How does a small protein get a grip on a surface where charged side chains, exposed backbone and nonpolar patches lie side by side? Every polar group it covers gives up water and needs something in return. That was the problem posed by this site on a bacterial thioredoxin-dependent peroxiredoxin.

Here was the target: MGQLRPGDDAPPFSLTDDSGQSVSSESLRGTRYVLYFYPRDDTPGCTTEACQFNENLAAFQQASVPVIGVSRDDAGSHQAFRTKYGLRFPLVSDPDRAAHDAYGAWGDRPPRGEGVIRSTFIVGADGRIERAWYGVRSDGHAGEVVEALGEGAAA

And here was the starting minibinder, 64 residues forming a leading loop and two helices: QPYEDDEPTPAAKFQFFRNLSGIAERKIAKLDRSTDKEERRILASDIIHLLAADIEFLKEELAQ

Here is the predicted structure of the unmutated complex.
């Protein structure tokens, strides 16, 4: 039940993308970003989600908010997934579940049992959670995240 | 994990096909309106990837 809420410190992470480049919470300090967790490369739900984030990349880029996808798949799997669908944002590997556990993206999902909880976080430039979604539907979610970026701008 | 081991149902596979087709349709509409050469290249590449996935779905239907 270690789910994060707005205002919580975003747990630190240091992961490697499919090109071998490091992506870390430390290197992202000062930058608002989207971090999302998905069960497995090249499955229907995960592909829909990734392709819709890809479809919305212009909006994220205009806001200067990078999108980072996290799964337990290895770099080879991520590379194949990226190439197959033309994905243009980093996919990072968390094979030991360190980031999944820290973000509460792994747990029991009755009646299905333990597994990856499809989740998404907007992390502020100050390293705090601005928004968290747990148990999201893949279709339509990327647009929901884009809308939430605009909501954070209003007083 | 039982969730991760399950085969998608036929309905779920069809919904996936519809979802990717929807993304492709929206990108086709954008391509029709676009006058920027680089934007048009990116849209065309994206549409190719999405349609290739749709073709694979349809080939599976033909193969049963």
């Amino acid at each position: 039940m270690g789910q994060l809420r707005p205002g919580d410190d975003a747990p630190p992470f240091s992961l490697t993308d499919d090109s071998g480049q490091s992506v870390s919470s430390e290197s992202l300090r000062g930058t608002r970003y989207v971090l999302y967790f998905y069960p497995r490369d090249d499955t229907p739900g995960c592909t829909t989600e990734a392709c819709q984030f890809n479809e919305n990349l212009a909006a994220f880029q205009q806001a200067s908010v990078p999108v980072i996808g996290v799964s337990r798949d290895d770099a080879g799997s991520h590379q194949a997934f990226r190439t197959k669908y033309g994905l243009r944002f980093p996919l990072v590997s968390d094979p030991d579940r360190a980031a999944h556990d820290a973000y509460g993206a792994w747990g029991d999902r009755p009646p299905r049992g333990e597994g990856v909880i499809r989740s998404t976080f907007i992390v502020g430039a100050d390293g705090r959670i601005e928004r968290a979604w747990y148990g999201v539907r893949s279709d339509g979610h990327a647009g929901e995240v884009v809308e939430a970026l605009g909501e954070g701008a209003a007083a | 994990q039982p969730y991760e081991d399950d085969e998608p149902t036929p309905a779920a596979k069809f919904q996936f096909f519809r979802n990717l087709s929807g993304i492709a349709e929206r990108k086709i509409a954008k391509l029709d309106r676009s006058t920027d050469k680089e934007e048009r290249r990116i849209l065309a590449s994206d549409i190719i990837h999405l349609l290739a996935a749709d073709i694979e779905f349809l080939k599976e239907e033909l193969a049963q």

Every structure and binding outcome I describe came from computation, and none was measured.

We began with I23Y/D46E. On the binder's first helix, I23 rested against target C51, Q52 and E55, while D46, on the second, formed a salt bridge with target R88. The variant was predicted to lose much of its affinity. No reliable pose emerged, so crowding by the larger side chains was only a guess.

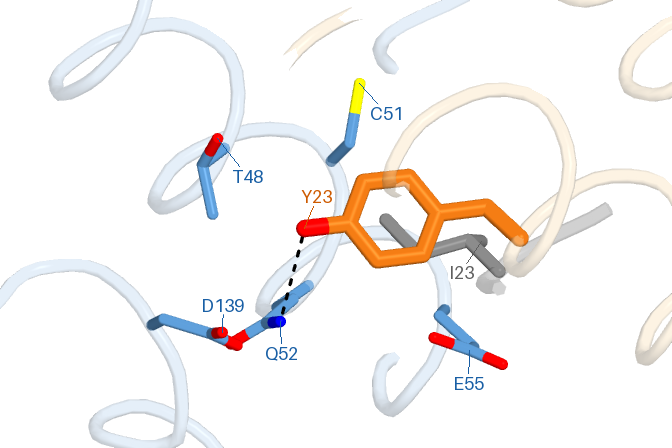
I23Y near target C51, Q52 and E55, with the old side chain gray, the new one orange and target residues blue. Here and below, any dashes link polar atoms that lie close in one sampled model; the discussion ignores those that don't recur across predictions.

Next came Q1D/E4A, in the binder's loop. Q1 had no lasting partner, and E4 just grazed target R40. This candidate was computed to be affinity-enhancing and became the best design so far. D1 paired with target R112, and binder P2, Y3 and D6 gained contacts, suggesting that the new charge pair helped seat the loop.

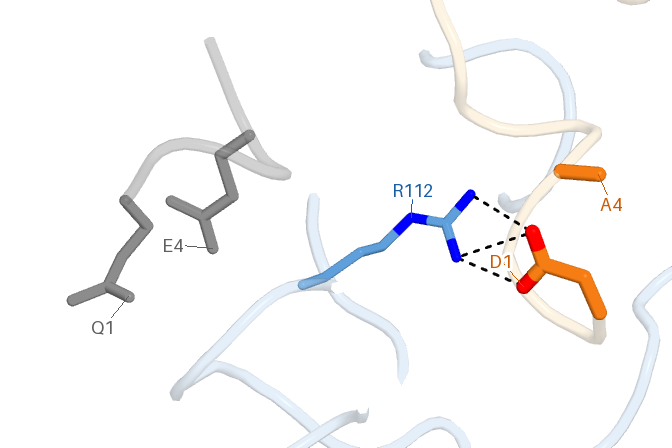
Q1D/E4A beside target R112, with the old binder laid onto the new pose.

R18K changed a first-helix residue that had no regular contact with the target. In the model, it left the binder about as sticky as before, and it was not kept. The lysine found no partner either.

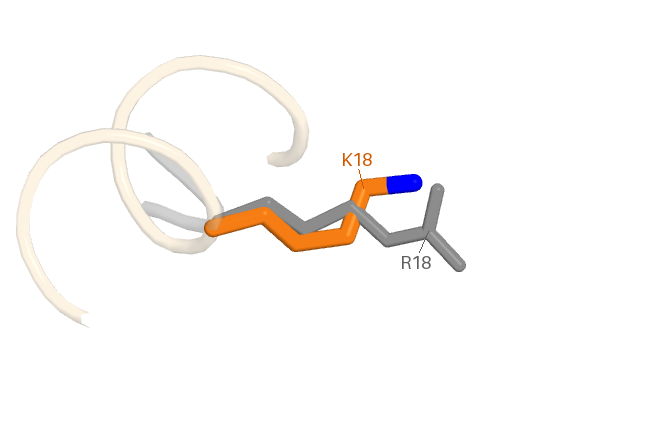
R18K, with no target residue close enough to draw.

D6G replaced an aspartate that hydrogen-bonded to target T43 and the backbone of G45 and C46, and paired with target R118. The variant was predicted to lose affinity. Glycine held nothing, the pose shifted, and binder D1 and P2 lost contacts. Despite new contacts from binder D5 and P8, the loop had apparently lost an anchor.

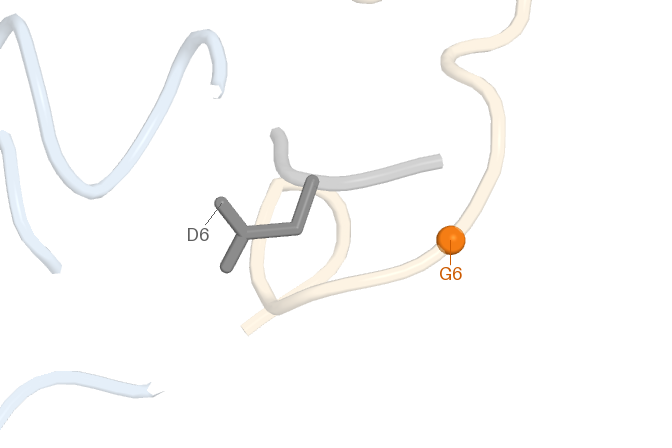
D6G, with the old binder laid onto the new pose and no target residue near enough to draw.

Next door, D5R replaced a residue that brushed target P44, G45, R137 and S138. The prediction classed it as affinity-lowering. The arginine lay against target R40, the pose moved, and binder P2 and D6 lost contacts. Repulsion between the positive charges was a likely cause.

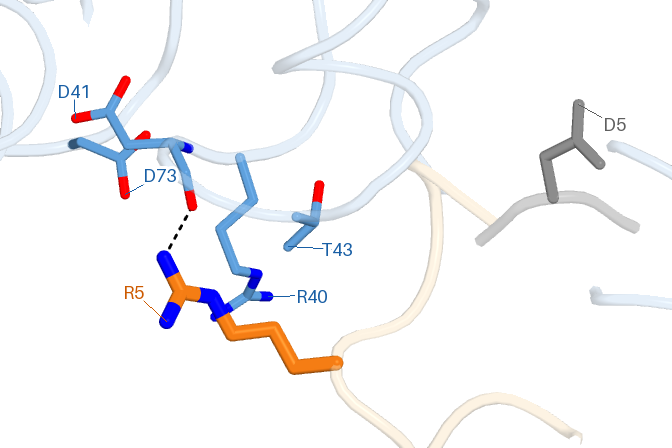
D5R near target R40, D41, T43 and D73, with the old binder laid onto the new pose.

In E7D/R18K, the old glutamate had paired with target R112, while the arginine had no partner. The swaps made the modelled binder stickier, and both were carried forward. D7 kept the salt bridge and K18 stayed free. Since R18K alone had changed little, the shorter acid probably deserved the credit, perhaps because it had less flexibility to lose.

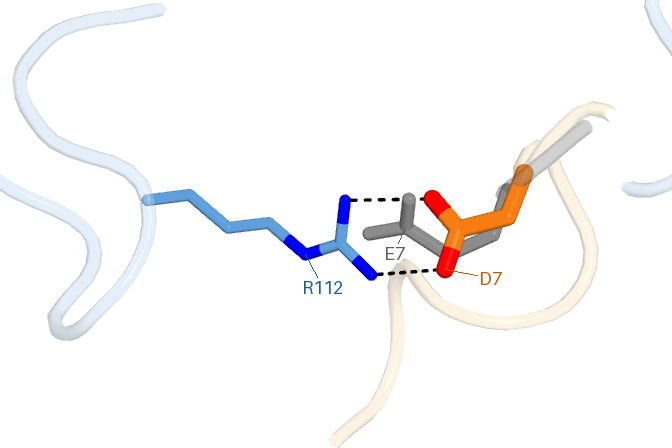
E7D beside target R112.

D1N took the charge off the binder's other partner for target R112. Affinity was predicted to fall. Residue 1 now made a backbone hydrogen bond to target R137, which seemed a poor substitute for the salt bridge.

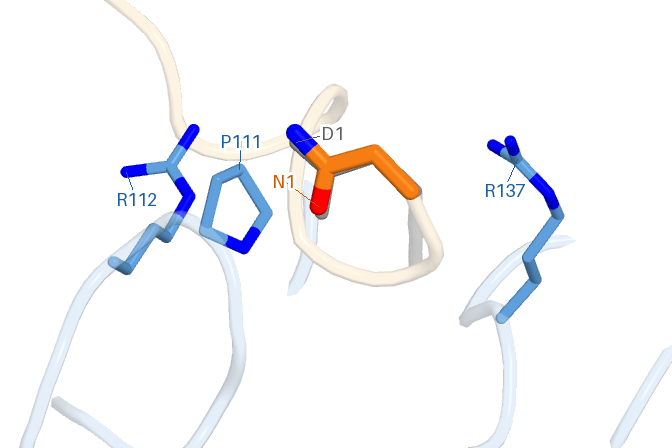
D1N among target P111, R112 and R137.

K27Q altered a first-helix lysine that lay against target E55 but also near the positive target R88. It was computed to enhance affinity and joined the best design so far. Glutamine only skimmed E55, while binder I42 met target R88 and binder D46 hydrogen-bonded to target N54. Removing the repulsion plausibly let the second helix settle.

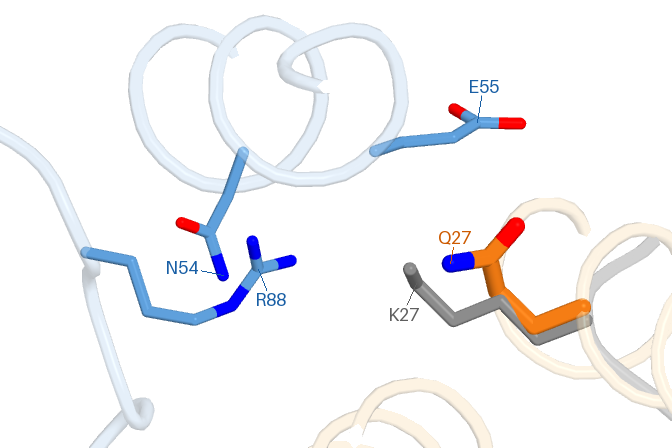
K27Q near target N54, E55 and R88.

I23Q put an amide where isoleucine had leaned on target C51, Q52 and E55. The modelled binder was about equally sticky, so isoleucine stayed. Glutamine kept those contacts and added a hydrogen bond to the C51 backbone, which may only have repaid the cost of shedding water.

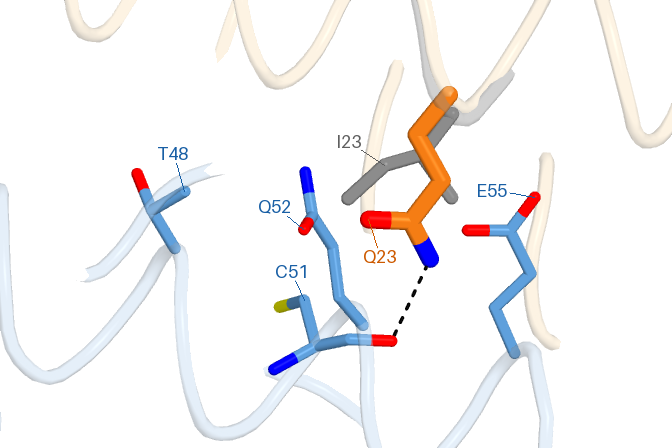
I23Q against target T48, C51, Q52 and E55.

Then came D5L/L50D. Binder D5 by now hydrogen-bonded to target S138, and L50, on the second helix, touched target C51. The variant was predicted to lose a great deal of affinity, and it had no dependable pose. Burying a charge against cysteine could have been costly, but the loop swap might also have contributed.

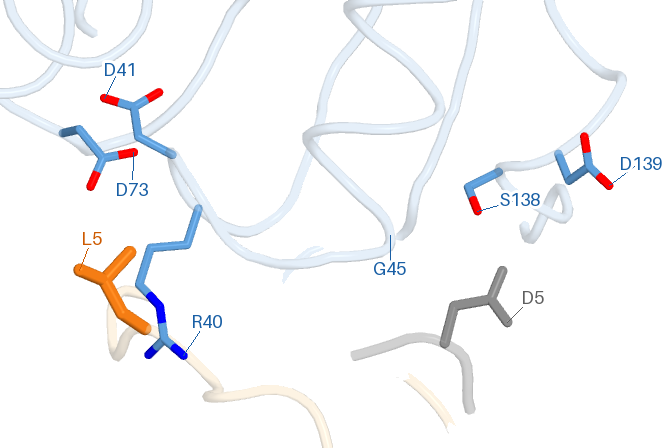
D5L near target R40, G45 and S138, with the variant laid onto the earlier design's pose.

F16S/R26K changed two first-helix residues: F16 covered target P44 and T47, and R26 paired with target E55. The prediction labelled it affinity-preserving, and it was not adopted. Serine still touched P44 and lysine kept the salt bridge. New contacts from binder Y3, D5 and A12 may have offset the missing ring.

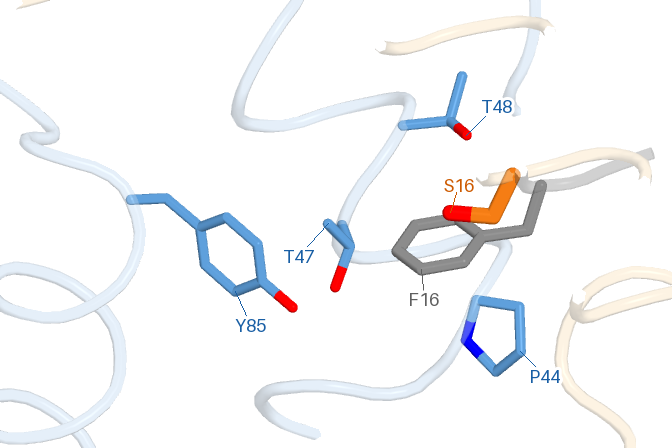
F16S near target P44, T47, T48 and Y85.

With D7Y/K30R, the old aspartate had bridged to target R112, and the first-helix lysine had scarcely reached target E55. Predicted stickiness hardly moved, and the best design so far stood. Tyrosine lay against R112 while the new arginine paired with E55, so one salt bridge may have replaced another.

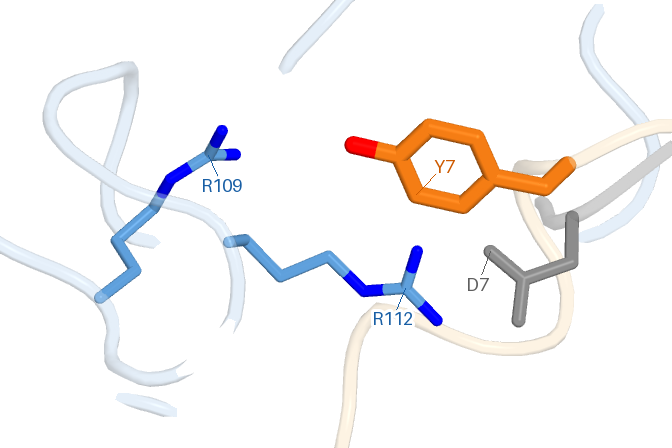
D7Y beside target R109 and R112.

P2L/R26Q replaced a loop proline resting on target G135 and R137, along with the arginine paired with target E55. The variant was expected to keep roughly the same affinity and was set aside. Leucine also reached target V136, while glutamine nearly let go of E55. Either extra packing compensated, or that bridge mattered little.

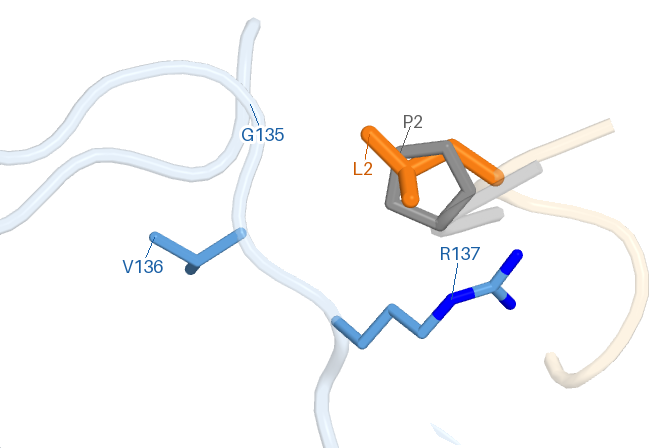
P2L along target G135, V136 and R137.

A4E restored glutamate where alanine had lightly touched target R112. It was computed to preserve affinity, and alanine remained. Glutamate made the same faint contact, which pointed to Q1D as the useful half of the earlier pair.

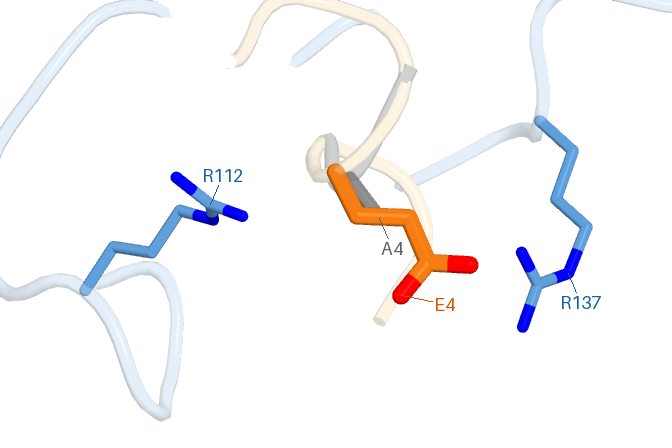
A4E near target R112 and R137.

D1Q/R26Y changed the binder's salt-bridge partners for target R112 and E55, respectively. In the model, it rendered the binder far less sticky. Glutamine merely brushed target P111 and R137, and tyrosine lay on E55 with no charge to offer. Losing D1 probably hurt, as it had in D1N, though the shares of the two swaps were unclear.

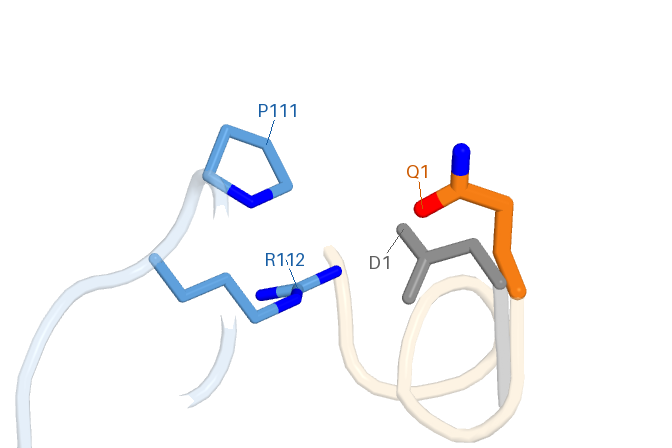
D1Q beside target P111 and R112.

I23H/D46H replaced the isoleucine lying on target C51, Q52 and E55, and the aspartate that held target N54 and R88. Predicted affinity dropped steeply. H23 hydrogen-bonded to the C51 backbone and to E55, but H46 only rested on N54, and binder L20 and L50 both left C51. The new bonds seemingly could not repay the lost salt bridge and packing.

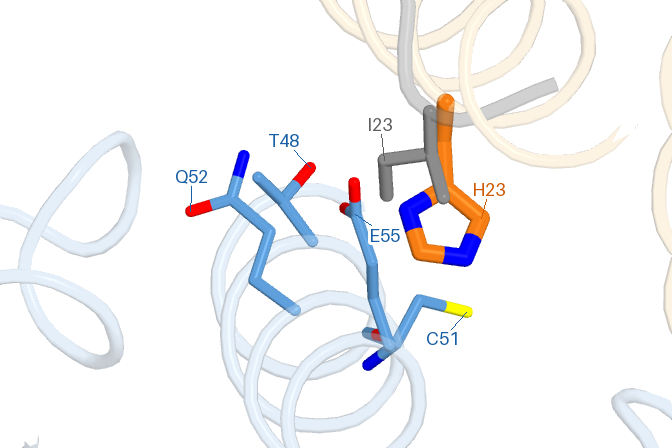
I23H near target T48, C51, Q52 and E55.

The best design overall therefore carried Q1D/E4A/E7D/R18K/K27Q. It was predicted to bind far better than the start, with a confidently modelled interface.

Its sequence was: DPYADDDPTPAAKFQFFKNLSGIAERQIAKLDRSTDKEERRILASDIIHLLAADIEFLKEELAQ

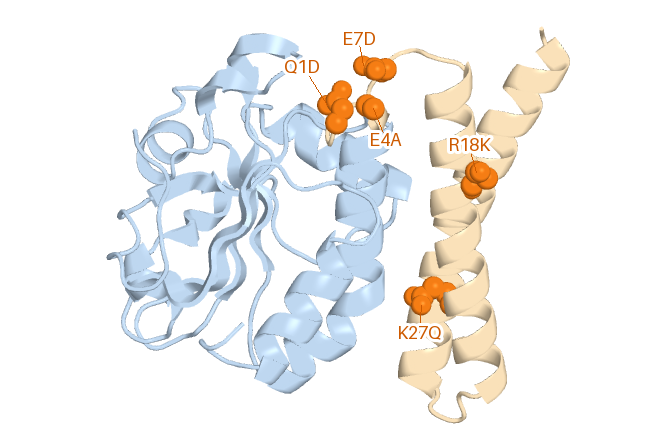
The whole final complex, with the target pale blue, the binder pale orange and side chains that differ from the start as orange spheres.

So what did this target want? The predictions favored an acidic binder loop, with D1 and D7 facing target R112, Y3 lying among target P39 and the arginines, and D6 tied to target T43, R118 and nearby backbone. On the binder's helices, they favored neutral glutamine over lysine at 27. Less certainly, because the evidence came from paired swaps, they favored aspartate at 46 for target R88, and leucines at 20 and 50 against target C51.

Binder positions 4 and 18 were forgiving, 23 accepted isoleucine or glutamine, and 2, 7, 16 and 26 tolerated some changes made in pairs. The predictions argued against placing positive charge beside the target's arginines, against removing the acids at binder positions 1 and 6, and, more tentatively, against pushing rings or a charge into the packing around target C51.